Interviewer: The target is a DUF1828 domain-containing protein from Colwelliaceae, and the site spans helices and loops. The binder is a nanobody, numbered sequentially rather than by an antibody scheme.

Target: MVTWPALIKHDGEDELIYIESQTQWQNDEEMLLYIFTERDVLIDASGKVFSLSVLQQNINAEQHLAIASVDNILELVRAHAAISQQCCIEKIFCQTTAQAIELVKELAD

Starting binder: QLQLQESGPGLVKPSETLSLTCTVSGGSVSSSGSYWGWIRQPPGKGLEWIGHIDHRGTTKYNPSLENRVTISVDTSKNQFSLKLSSVTAADTAVYYCARMVPLSPSNREGPVRGQGTLVTVSS

Structure prediction before any mutation:
Amino acid sequence: MVTWPALIKHDGEDELIYIESQTQWQNDEEMLLYIFTERDVLIDASGKVFSLSVLQQNINAEQHLAIASVDNILELVRAHAAISQQCCIEKIFCQTTAQAIELVKELAD
Amino acid sequence: QLQLQESGPGLVKPSETLSLTCTVSGGSVSSSGSYWGWIRQPPGKGLEWIGHIDHRGTTKYNPSLENRVTISVDTSKNQFSLKLSSVTAADTAVYYCARMVPLSPSNREGPVRGQGTLVTVSS
């Protein structure tokens, strides 16, 4: 099952979407109106990578596609930060996958 | 500006086929890259995705419904439709048609949903 918070990553896009909780996911009335390809994924707080198209049908799906490392997630976070020209992109480091995901929320501030 | 309107019977008997039509205005069901779909909300429950069809006729359905559901397009009337066979009381819901879109931060147009129509399955 998904461990929250999580990031949505569209294939081919550097912008990440932060989702804080399952309640936020389930209350989004437009979530079911989006089309996901097989390459669109959710990365959870434990580093599990899920198919978005599968989660759209069943948020409690247990099967994941892969496990992302902290370094994998930080690479995504750095690419995301570069869109808004955040300073000190090279200094973005953390110890855990959960911390890396939380950086996306903080960069929106 | 794209508008969607559901139409069809509001009352369907158990075991029969629920049939709804969505009329599209301000756009074309034949548009390349467009996905036309149905969602529903049973009373007191969350939204449930039913399925969609693209301009080439390729369909994708919710696995829990796929043996009973058919979505089709009538390009001459600029409409798409839902048929759900063998209905029971569990199929009572507000049904919405929609233009569905890829989720992308660079996509500046969001999805469009109809106002919904209540379909009651009852003797």

How do they meet?

Designer: The binder's CDR3 loop runs along target L33, Y34, I35 and F36, reaching H10 and E13. CDR1 and CDR2 touch target I35, while the framework meets E29, L32, L33 and Q57. All structures and outcomes here are computed, not measured. Each step edits the parent, the best design so far.

Interviewer: P to E at position 111: good or bad for binding?

Designer: Bad; predicted binding drops. Binder P111, in CDR3, rests against target L33 and Y34, and with glutamate no reliable pose emerges. A charge may suit that hydrophobic patch poorly.

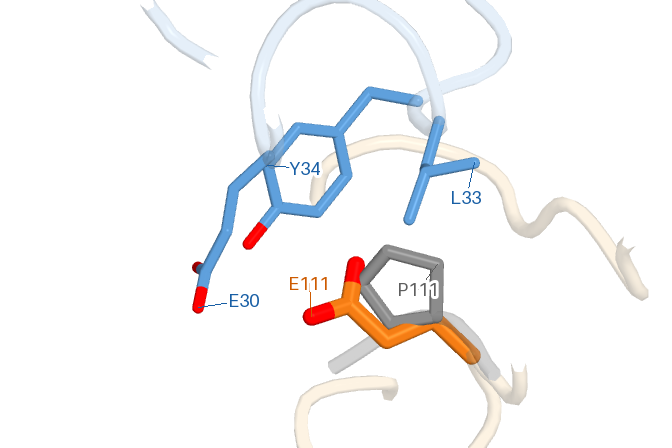
P to E at position 111, with the old side chain gray, the new one orange, and target E30, L33 and Y34 blue. Here and below, any dashes link polar atoms that lie close in one sampled model; only those that persist from model to model count as bonds in the text.

Interviewer: Does R to S at position 56 favour binding or disfavour it?

Designer: Neither, the prediction suggests. Both residues lack a lasting target contact at this CDR2 position, and the parent stays.

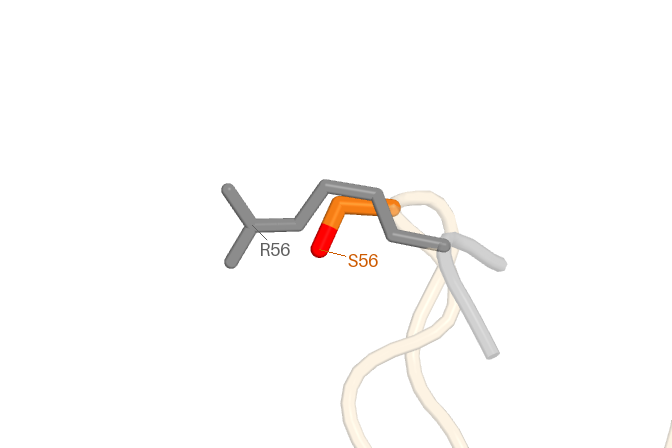
R to S at position 56, with no target residue near enough to draw.

Interviewer: Are S to T at position 106 and P to N at position 111 together expected to increase affinity?

Designer: No, a decrease is expected. The binder can no longer be placed confidently. Its S106 has no steady contact, so losing the proline against target L33 and Y34 is a plausible cause, though neither edit is isolated.

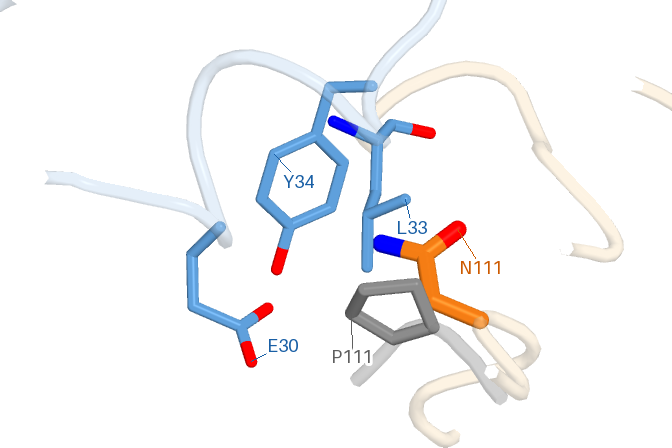
P to N at position 111, beside target E30, L33 and Y34.

Interviewer: With L to Y at position 103, do we lose affinity?

Designer: No, a gain is predicted, and this becomes the parent. Like leucine, this CDR3 tyrosine lies against target H10, Y34 and F36 and forms a backbone hydrogen bond with I35, although the backbone bond to H10 disappears. Its broad ring probably fits those aromatic neighbours better.

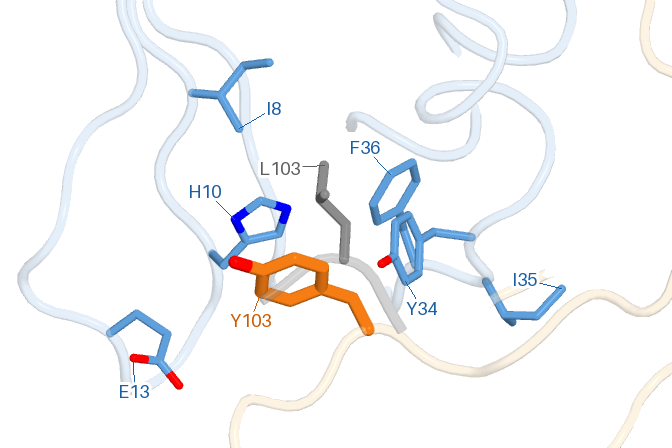
L to Y at position 103, among target H10, Y34, I35 and F36.

Interviewer: Do Y to E at position 103 and S to R at position 106 strengthen the hold?

Designer: No, modelled binding gets weaker. Glutamate keeps tyrosine's partners, arginine finds no steady one, and binder P111 gains contact with target E30. The missing ring may matter, but this pair alone cannot show that.

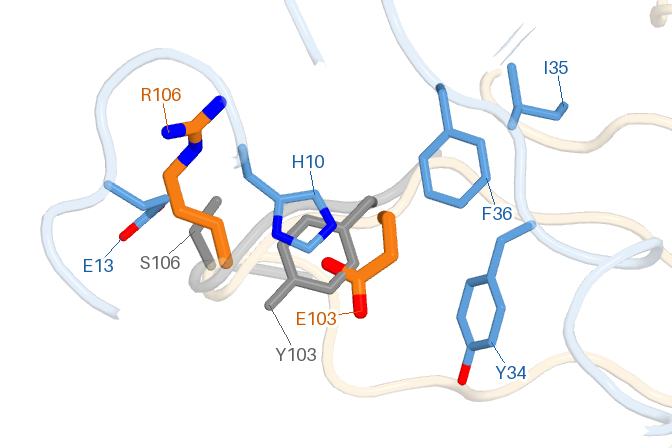
Y to E at position 103 and S to R at position 106, with target H10, Y34 and F36.

Interviewer: Is A to K at position 98 good or bad for binding?

Designer: Bad; predicted binding drops sharply. Binder A98, at the base of CDR3, just grazes target L33, and lysine leaves no dependable pose. There may be too little room for a long, charged side chain.

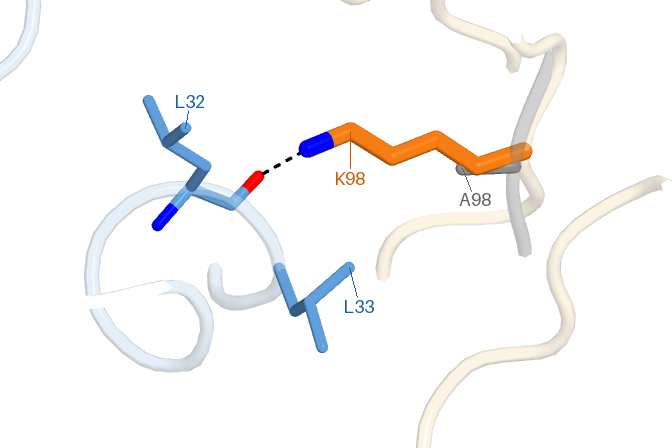
A to K at position 98, near target L32 and L33.

Interviewer: Does P to L at position 105 favour binding or disfavour it?

Designer: Neither, as modelled. Both side chains lean on target E13 from CDR3, so proline's rigidity seems dispensable here. The parent keeps P105.

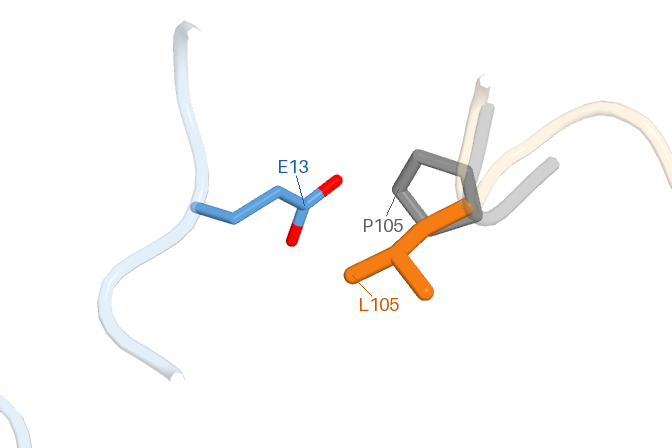
P to L at position 105, beside target E13.

Interviewer: Is Y to E at position 103, alone, expected to increase affinity?

Designer: No, it is expected to fall. Glutamate retains the contacts and adds a hydrogen bond to target H10, which binder P105 now touches too. Those additions apparently cannot replace an aromatic surface against target H10, Y34 and F36.

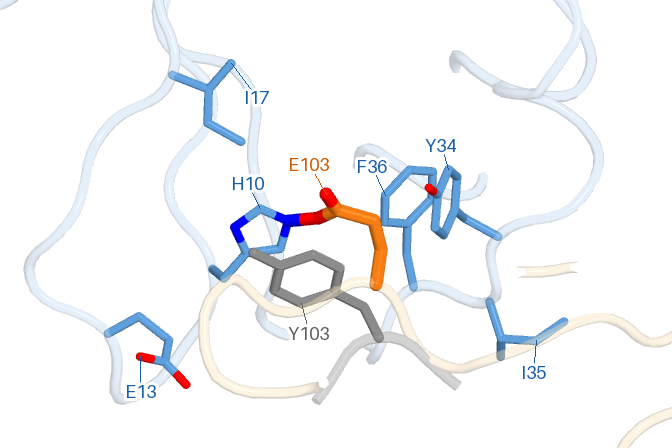
Y to E at position 103, among target H10, Y34, I35 and F36.

Interviewer: If we make R to S at position 56 on the parent carrying Y103, do we lose affinity?

Designer: No, predicted affinity is kept. Again neither residue engages the target steadily, and the edit is not carried forward.

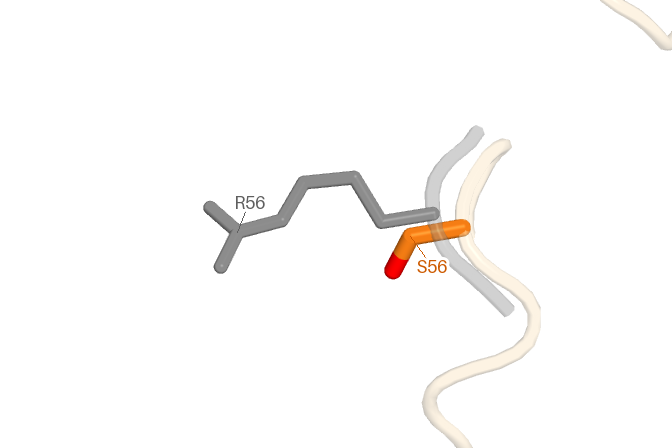
R to S at position 56, with no target residue within drawing range.

Interviewer: Do M to G at position 100 and P to K at position 102 strengthen the hold?

Designer: No, computed binding weakens. Binder M100 covers target L33 and I35, which glycine hardly reaches, while position 102 only brushes Y34 and I35 either way. Binder A98 settles against target L33, but Y103 loses target F36. Lost hydrophobic packing is a likely reason, though the edits are not separated.

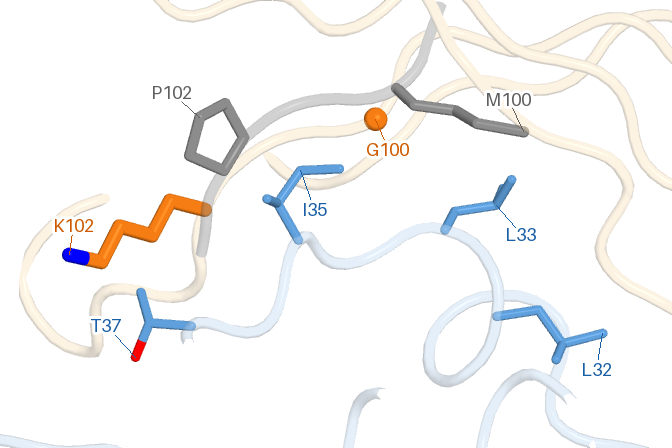
M to G at position 100 and P to K at position 102, with target L32, L33, I35 and T37.

Interviewer: Y to L at binder position 35: good or bad?

Designer: Bad; binding is predicted to drop. Both residues reach from CDR1 to target I35, so the contacts do not explain it. Perhaps the flat ring covers that isoleucine better.

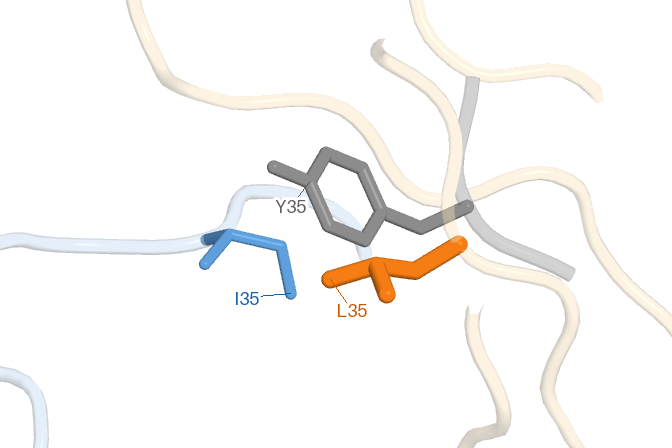
Y to L at binder position 35, beside target I35.

Interviewer: Do A to Y at position 98 and P to G at position 102 favour binding or disfavour it?

Designer: They strongly disfavour it in the prediction. Light touches on target L33, Y34 and I35 give way to an uncertain pose. Crowding at position 98 would fit the lysine result, but glycine could also loosen CDR3.

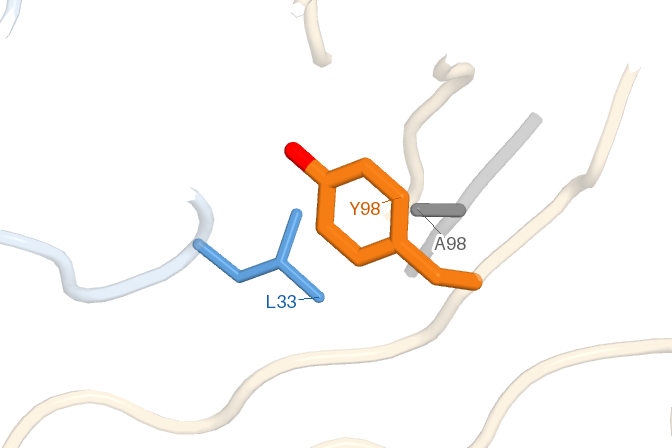
A to Y at position 98, near target L33.

Interviewer: Is Y to I at position 103 expected to increase affinity?

Designer: No, a decrease is expected. Isoleucine still meets target H10, Y34 and F36, but the backbone hydrogen bond to I35 is lost. Being hydrophobic seems insufficient here.

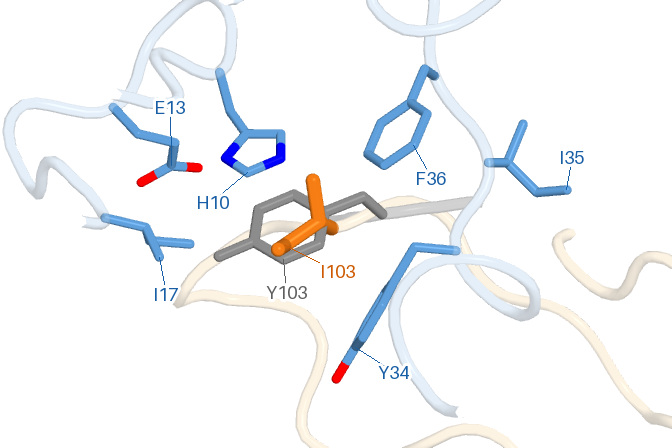
Y to I at position 103, among target H10, Y34, I35 and F36.

Interviewer: With Y to T at position 103, do we lose affinity?

Designer: Yes, predicted affinity falls. Threonine keeps the same packing partners and the backbone bond, and adds a hydrogen bond to target D40. As with glutamate, an extra polar contact appears to be worth less than the ring.

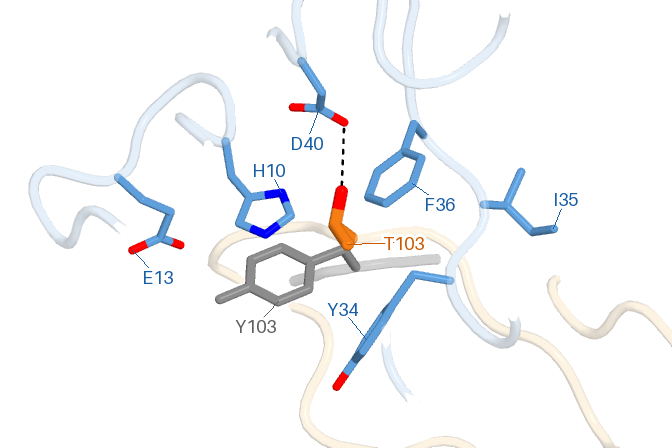
Y to T at position 103, with target H10, Y34, F36 and D40.

Interviewer: Does H to M at position 52 strengthen the hold?

Designer: Yes, modelled binding strengthens, and M52 joins Y103 in the parent. This CDR2 position touches target I35 before and after, while binder framework W49 gains contact with target Q56. Flexible, nonpolar methionine may mould around isoleucine better than polar histidine does.

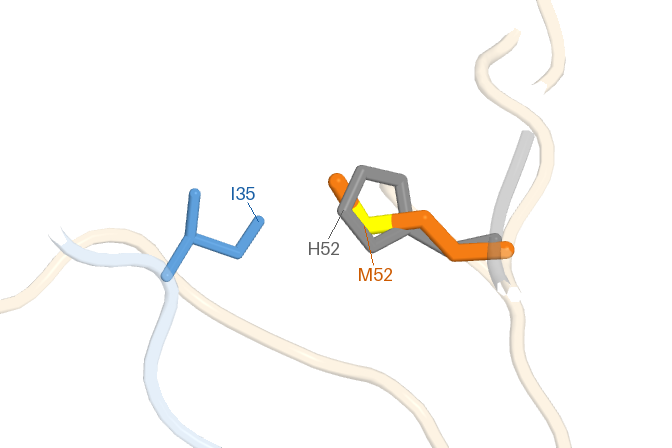
H to M at position 52, beside target I35.

Interviewer: S to R at position 106, by itself: good or bad?

Designer: Neither, really; predicted binding holds steady. Neither residue has a stable target partner. Binder R113 picks up target E29 without evident benefit, and the parent keeps serine.

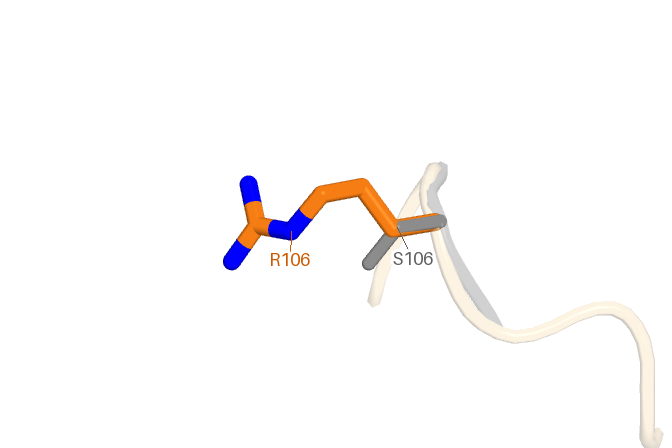
S to R at position 106, with no target residue close enough to show.

Interviewer: Do V to I at position 101 and P to L at position 105 favour binding or disfavour it?

Designer: They are predicted to favour it, and both enter the parent. Binder I101 keeps valine's backbone bonds to target L33 and I35 and its packing against Y34. Position 105 lets go of target E13, while binder S106 now meets Y34. Leucine alone is neutral on an earlier parent, hinting that isoleucine's extra carbon helps, but the edits may work together.

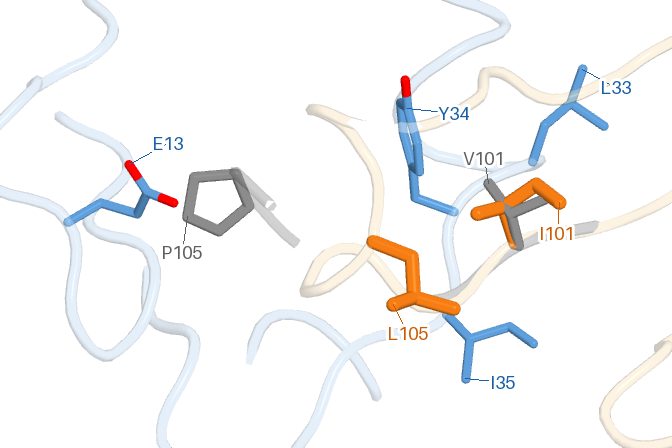
V to I at position 101 and P to L at position 105, with target E13, L33, Y34 and I35.

Interviewer: Is G to A at position 110 expected to increase affinity?

Designer: No change is expected. Either CDR3 residue merely skims target Y34, so the added methyl seems to find little to do. Glycine stays.

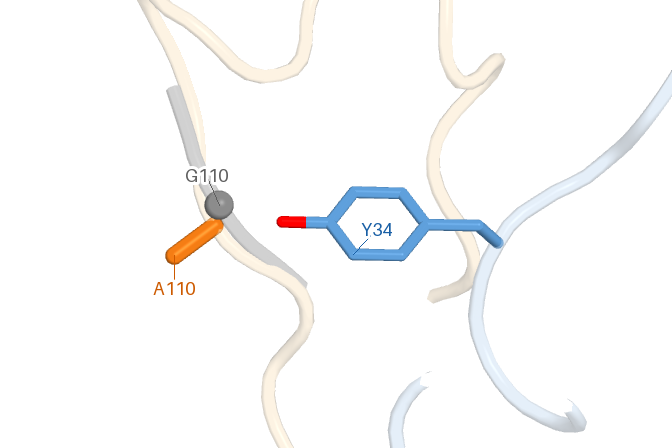
G to A at position 110, near target Y34.

Interviewer: Which design is best overall?

Designer: The one carrying M52, I101, Y103 and L105. It is predicted to bind far better than the start, with moderate confidence in its interface.

Its sequence: QLQLQESGPGLVKPSETLSLTCTVSGGSVSSSGSYWGWIRQPPGKGLEWIGMIDHRGTTKYNPSLENRVTISVDTSKNQFSLKLSSVTAADTAVYYCARMIPYSLSNREGPVRGQGTLVTVSS

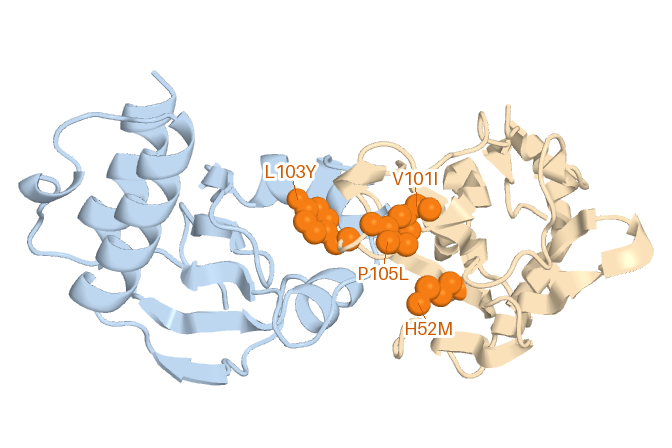
The whole final complex, with the target pale blue, the binder pale orange and side chains that differ from the start as orange spheres.

Interviewer: What does this target want from a binder?

Designer: The predictions favour hydrophobic cover over target L33, Y34 and I35, anchored by backbone hydrogen bonds from binder positions 101 and 103. At 103, aromatic tyrosine beats leucine, isoleucine, threonine and glutamate. Around target I35, they prefer binder Y35 and M52. They also support nonpolar M100 and P111, and I101 paired with L105, although only position 111 among these is shown to matter alone. The framework adds contacts through I39, L47, W49 and P63, plus a salt bridge from R113 to target E29, all untested by edits.

They argue for keeping position 98 small, and against putting polar residues at 111 or trading the ring at 103 for a hydrogen bond. The single edits tried at 56, 105, 106 and 110 make little predicted difference.